# Designing a minibinder against an anti-sigma factor antagonist

The target is an anti-sigma factor antagonist from Streptosporangiaceae.

Target sequence: MTMLSLTTTDHPAVTVITLDGEIDVLTADHLRQSIDQALARGRSRLVIDAAGLGFCDSGGLHTLIAGQRRATSAGGWLHLAHAHGYLQRLLELTQLIELFPRDPQLERLLRR

Starting binder sequence: MSERERRPRYRLLRSPDAVIIAPLDPDDYDSLLFIYLRRPGVLADEFEVEEITEAEARRIAEEAERSYEAAHEFLDRRR

Folding the sequences together gives this model.
């Protein structure tokens, strides 16, 4: 059974979607919906906090890329914070890491 | 057959446990991105890497997807 928990927090400058669990074909739609809802509220500067993300398959990566495209089209951006392990490895292998540049300031903010 | 159809467009990465196809140009929004893992969470340390054409990439992805189908529902990419 695959579980993904999402928490969305609107800060003055950015909206943070915090992930806990795993993204695969069964749960990727939850992430897509959270991104869609933020964009519908006019929040186009998004941070996906992946510190608690244990696994991400191709459905998860597609969702992140699609989210990045939509945020950019809306005049904002989508960044990843604390990408590590499996997700980091996939981004490096596919050479898609450039779509999700590191933002040390945001990562420090989210460590609290 | 045009030069565009013969030109490499994708990077193919293969290991015993994975087939990955990614665009050579990461800014190509319409590019094919395909990731097949025999077992979730298993990635080899080393991959064979090859640049392939769009036609080759689509054929390889289709073959891999058929092998994968019994374990996963098709991802339906809606635009």
């Amino acid at each position: 059974m695959t579980m993904l928990s999402l928490t969305t927090t609107d800060h003055p400058a950015v909206t943070v979607i915090t992930l806990d669990g795993e993204i695969d074909v069964l749960t990727a739609d939850h992430l897509r919906q959270s991104i869609d809802q933020a964009l519908a509220r006019g929040r186009s500067r998004l941070v996906i906090d992946a510190a608690g993300l244990g696994f991400c398959d191709s459905g998860g990566l597609h969702t992140l890329i699609a989210g990045q495209r939509r945020a950019t089209s809306a005049g904002g951006w989508l960044h990843l914070a604390h990408a590590h392990g499996y997700l980091q490895r996939l981004l490096e292998l596919t050479q898609l890491i450039e779509l999700f540049p590191r933002d040390p300031q945001l990562e420090r903010l989210l460590r609290r | 057959m045009s030069e565009r159809e013969r030109r490499p467009r994708y990077r193919l990465l293969r290991s015993p446990d994975a087939v990955i196809i990614a665009p050579l140009d990461p800014d190509d929004y319409d590019s094919l991105l395909f990731i097949y893992l025999r077992r979730p969470g298993v990635l080899a340390d080393e991959f064979e890497v090859e640049e392939i054409t769009e036609a080759e990439a689509r054929r390889i992805a289709e073959e891999a997807e058929r092998s994968y189908e019994a374990a996963h529902e098709f991802l339906d990419r809606r635009r």

All structures and outcomes here are computational predictions, not laboratory measurements.

## The second strand and the loops

The first variant changes the binder's Ile20 to Tyr and Asp28 to Gly. Ile20, on the second strand, grazes the target's Leu90, Leu93 and Thr94, while Asp28 brushes its Arg69. The pair is predicted to be strongly deleterious, and no reliable complex emerges. Tyrosine may be too bulky here, or glycine may loosen the loop. The starting sequence remains the working design.

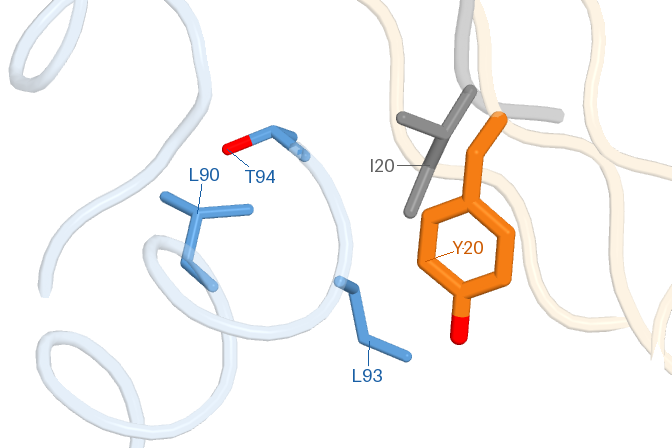
Ile20 to Tyr beside the target's Leu90, Leu93 and Thr94, with the old side chain gray, the new one orange and target residues blue. In every panel, a dashed line is a polar contact in that particular model; some don't hold up in repeat predictions, and the text doesn't count them.

Next come Asp30 to Lys and Pro40 to Val, both in loops. Asp30 has no stable contact, and Pro40 rests against the target's Phe55. The predicted effect is neutral, so neither is kept. Lys30 only skims the target's Arg69, Val40 leaves Phe55, and the binder's Leu33 loses the target's Leu96, suggesting that these lost contacts contribute little.

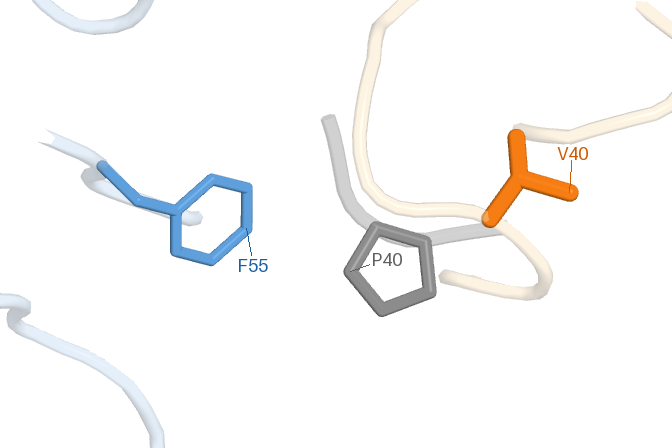
Pro40 to Val, with the target's Phe55.

Asp28 to Gln is then paired with Ala44 to Phe. Asp28 lies at the edge of the target's Arg69, to which it makes only slight contact, and Ala44 forms a backbone hydrogen bond with the target's Arg89. This variant is also predicted to be neutral and is set aside. Gln28 makes no lasting contact. Phe44 lies against the target's Gly85, Tyr86 and Arg89 without the hydrogen bond, and the binder's Pro40 replaces Leu37 against Tyr86, so gains and losses may cancel.

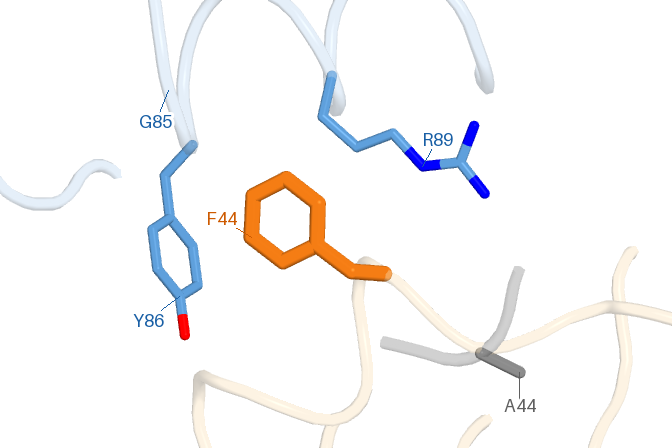
Ala44 to Phe near the target's Gly85, Tyr86 and Arg89, with the old binder laid onto the new pose.

## The loop beside the target's Leu93

The following variant changes Asp27 to Asn and Phe47 to Trp. Asp27 lightly touches the target's Leu99, and Phe47 sits against its Leu93. Together they are predicted to improve binding, and this becomes the working design. Both positions keep their partners, while the binder's Asp45 loses a backbone hydrogen bond to the target's Arg89. The larger ring may cover Leu93 better, or an uncharged residue may suit Leu99; the contacts do not settle it.

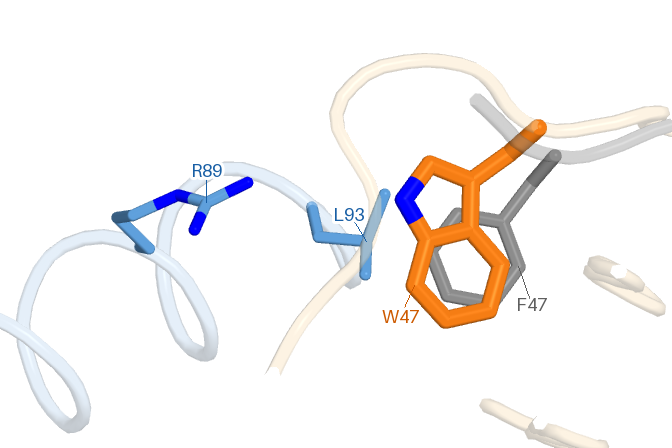
Phe47 to Trp, with the target's Arg89 and Leu93.

The same positions change again, Asn27 to Asp and Trp47 to Pro, replacing the residues beside the target's Leu99 and Leu93. Binding is predicted to be severely impaired, with no dependable placement of the binder, and the variant is dropped. Since the starting design accommodates Asp27, proline is the likelier cause: it removes the aromatic surface and constrains the backbone.

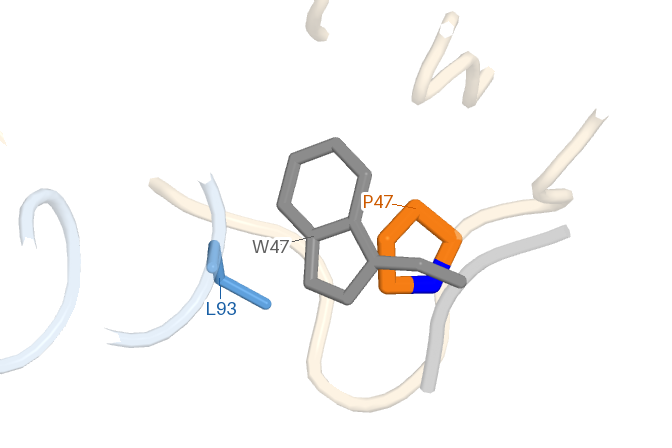
Trp47 to Pro, with the target's Leu93.

## Side chains facing the target's helices

Ala22 to Glu and Leu33 to Met are tested together. Ala22, on the second strand, meets the target's Thr94, and Leu33, in a loop, meets its Leu61 and Leu96. The prediction is strongly deleterious, leaving the complex unresolved and the working design unchanged. A charged side chain may not fit where a methyl group sat, although methionine could also contribute.

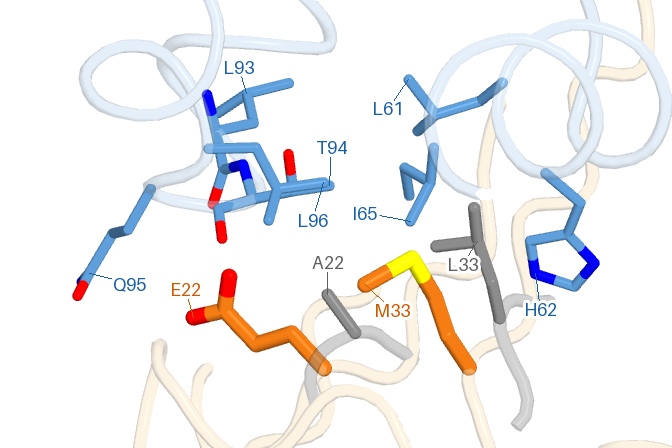
Leu33 to Met and Ala22 to Glu, with target residues including Leu61, His62, Thr94 and Leu96.

Another variant combines Asn27 to Asp, Leu43 to Phe and Ala44 to Val. Asn27 grazes the target's Leu99, Leu43 nestles among its Tyr86, Arg89 and Leu90, and Ala44 hydrogen-bonds through the backbone to Arg89. These substitutions are predicted to impair binding greatly and are discarded. With no trustworthy structure, the reason is uncertain. Position 44 has already accepted phenylalanine, so crowding at 43 or valine's branching near the backbone is more plausible than size at 44.

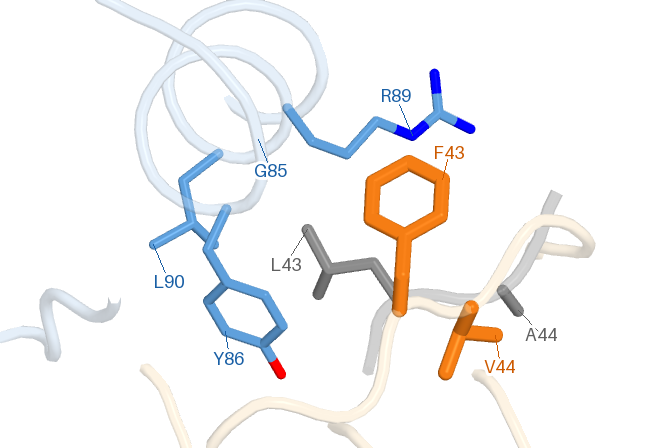
Leu43 to Phe and Ala44 to Val, with the target's Gly85, Tyr86, Arg89 and Leu90.

Gly41 to His accompanies Glu73 to Phe. Gly41 just reaches the target's Phe55 and Tyr86, whereas Glu73, in the binder's helix, has no stable contact. The result is predicted to be neutral and is not carried forward. His41 takes over from the binder's Pro40 against Phe55, Pro40 gains a backbone hydrogen bond to Tyr86, and the binder's Leu37 leaves Tyr86. Phe73 stays out of contact. The loop appears merely to exchange interactions.

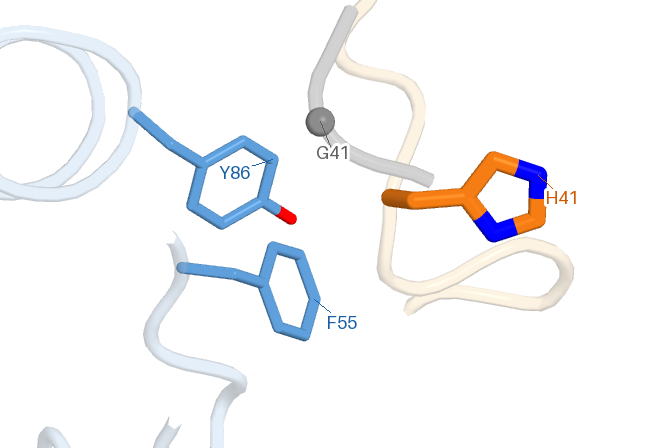
Gly41 to His, with the target's Phe55 and Tyr86.

The next substitutions are Arg11 to His, Ile20 to Trp and Glu73 to Ile. Arg11, on the first strand, lies along the target's Gln95 and hydrogen-bonds to it. Ile20 skims the target's Leu90, Leu93 and Thr94, and Glu73 is outside the interface. Predicted to be strongly deleterious, the variant gives no convincing complex and is dropped. Histidine may be too short to reach Gln95, and tryptophan may overfill position 20.

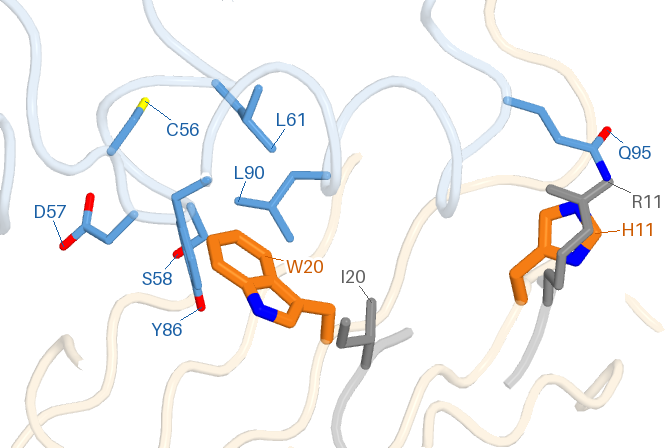
Ile20 to Trp and Arg11 to His, with target residues including Leu61, Tyr86, Leu90 and Gln95.

Leu13 to Val, Ile20 to Arg and Ala22 to Gln alter the first two strands. Leu13 touches the target's Leu93, Ala22 touches its Thr94, and Ile20 grazes both along with Leu90. A large loss of binding is predicted, the binder's position is undetermined, and the working design stands. Long polar side chains probably suit this largely nonpolar patch poorly. Every replacement at 20 or 22 is bulkier than the original, but none is tested alone.

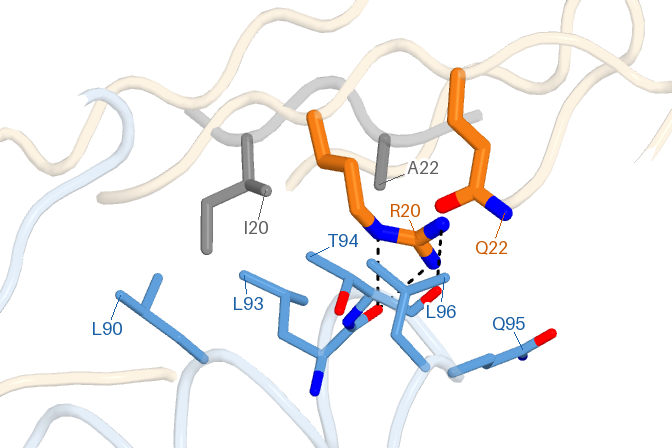
Ile20 to Arg and Ala22 to Gln, with target residues including Leu90, Leu93 and Thr94.

## The third strand and its flanking loops

Ile35 to Thr is combined with Arg38 to Pro. Ile35, on the third strand, contacts the target's Ser58 and Leu90, while Arg38 has no lasting partner. The pair is predicted to be strongly beneficial and becomes the working design. Thr35 hydrogen-bonds to both the side chain and the backbone of Ser58, and Pro38 makes a backbone hydrogen bond to the target's Tyr86. Among other shifts, the binder's Leu37 gains the target's Phe55, and its Arg11 moves its hydrogen bond from the target's Gln95 to the Leu93 backbone. Threonine keeps isoleucine's branched shape while offering the serine a hydroxyl partner, and proline may steady the loop. Either or both could explain the gain.

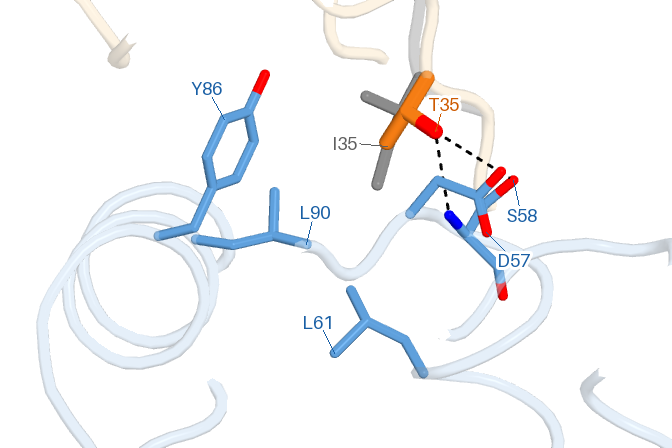
Ile35 to Thr, with the target's Asp57, Ser58, Leu61, Tyr86 and Leu90.

Val19 to Ile, Pro26 to Trp and Asp45 to Glu follow. Val19 makes no stable contact, Pro26 leans on the target's Gln95, and Asp45 brushes its Arg89. Binding is predicted to improve, and all three enter the working design. Trp26 spreads across the target's Ile65, Thr94 and Leu96, donates a hydrogen bond to the Thr94 backbone, and uses its own backbone to bond with the target's Arg69. Glu45 forms a backbone hydrogen bond to Arg89, and Ile19 remains out of contact. The binder's Arg11 returns to bonding with Gln95, while its Leu33 loses a backbone bond to the target's His62. Tryptophan's broad ring and polar NH seem well matched to this site, although its share is not isolated.

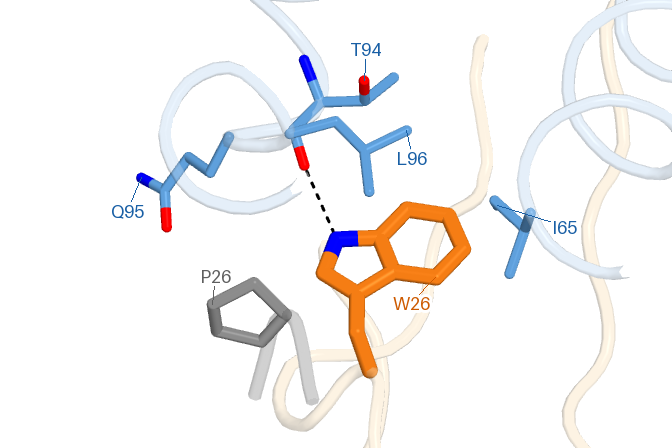
Pro26 to Trp, with the target's Ile65, Thr94, Gln95 and Leu96.

Val42 to Pro and Ala55 to Glu change a loop residue that grazes the target's Tyr86 and a helix residue with no stable contact. The variant is predicted to be neutral and is not adopted. Neither new residue engages the target consistently, which fits a peripheral role for both positions.

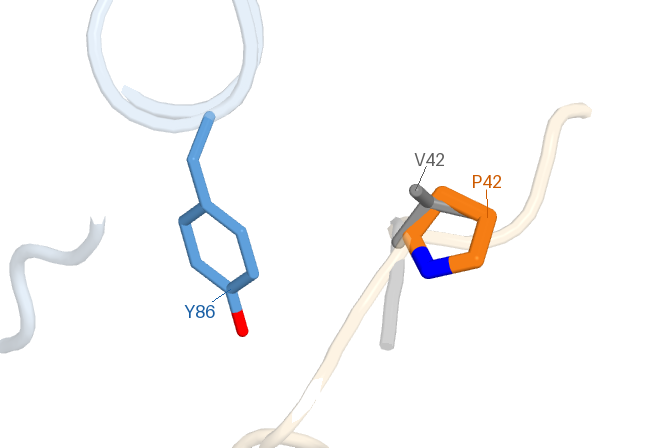
Val42 to Pro, with the target's Tyr86.

## The first and third strands

Leu13 to Val now comes with Leu32 to Phe and Tyr68 to Leu. Of the old residues, only Leu13 holds a steady contact, with the target's Leu93. The predicted effect is deleterious, and the working design is retained. Val13 still reaches Leu93 and the other two remain out of contact, so the contacts offer no clear explanation. The shorter valine may fit less snugly.

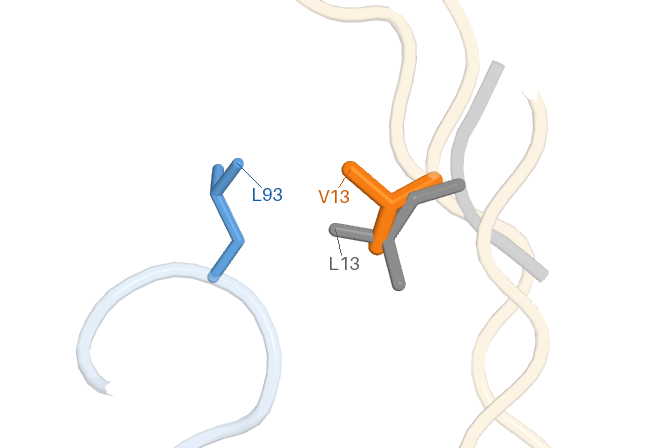
Leu13 to Val, with the target's Leu93.

Leu13 to Val is also paired with Pro40 to Asp. Leu13 lies against the target's Leu93, while Pro40 by now has no stable partner. This too is predicted to impair binding and is set aside. Val13 keeps its contact and Asp40 makes none, but the binder's Arg39 loses a hydrogen bond to the target's Thr2, and its Leu43 loses the target's Leu90. Recurring losses with valine suggest that position 13 prefers leucine, though aspartate may also disturb the loop.

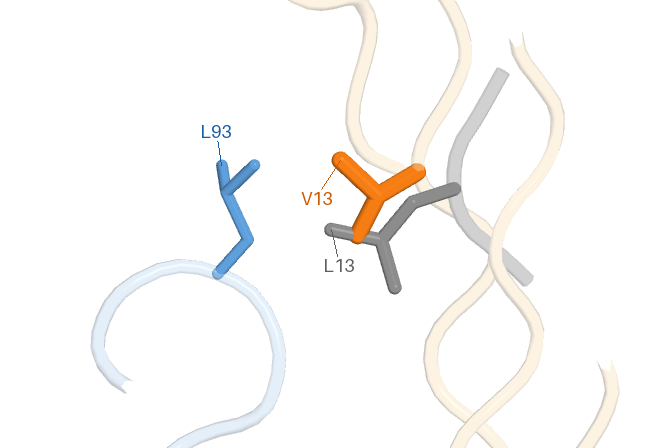
Leu13 to Val, shown against the target's Leu93.

Thr35 to Ile and Pro38 to Arg restore two starting residues, replacing those that hydrogen-bond to the target's Ser58 and Tyr86. The reversal is predicted to be strongly deleterious and is not kept. The binder shifts: Ile35 touches Ser58 without hydrogen bonds, Arg38 has no steady partner, and the binder's Ile20 and Leu37 lose the target's Leu93 and Phe55, respectively. This supports the value of the Thr35 and Pro38 pair without separating their effects.

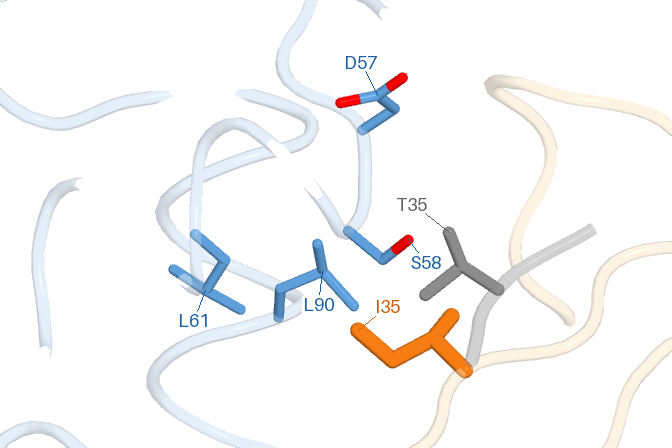
Thr35 to Ile, with the target's Asp57, Ser58, Leu61 and Leu90.

## The interface as a whole

The best design carries Ile19, Trp26, Asn27, Thr35, Pro38, Glu45 and Trp47. Its interface is modelled with confidence, and it is predicted to bind far better than the starting design.

Final binder sequence: MSERERRPRYRLLRSPDAIIIAPLDWNDYDSLLFTYLPRPGVLAEEWEVEEITEAEARRIAEEAERSYEAAHEFLDRRR

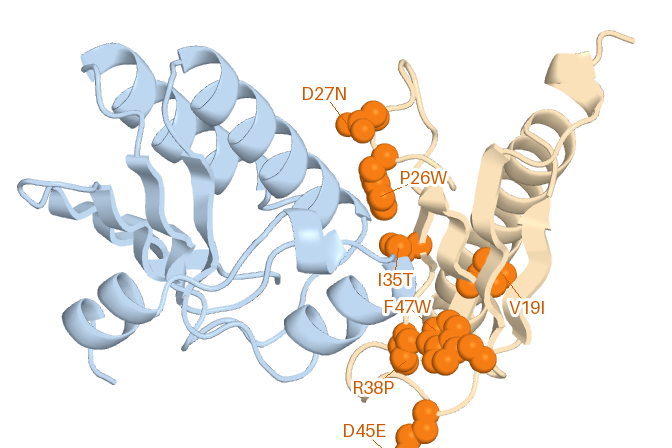
The whole final complex, with the target pale blue, the binder pale orange and side chains that differ from the start as orange spheres.

The predictions favor nonpolar cover for the target's exposed leucines, supported by well-placed hydrogen bonds. The binder's Leu13, Ile20 and Trp47 surround the target's Leu93, small Ala22 meets Thr94, and Trp26 spans Ile65, Thr94 and Leu96. Leucines at binder positions 33, 37 and 43 cover the target's Leu61, Phe55, Tyr86 and Leu90.

On the polar side, the predictions favor a small hydroxyl-bearing residue at 35 facing the target's Ser58, together with proline at 38 beside its Tyr86. The binder's Arg11 reaches the target's Gln95, and the backbone at 44 and 45 bonds to its Arg89. The binder's Arg39 forms salt bridges with the target's Glu22 and Asp24, though it is never varied.

The predictions disfavor variants with bulkier or charged residues at 20 and 22, valine at 13, proline at 47, or phenylalanine at 43 with valine at 44. The substitutions tried at 40 to 42 and in the binder's helix bring no predicted gain. Because every variant combines substitutions, each preference at a single position remains an inference.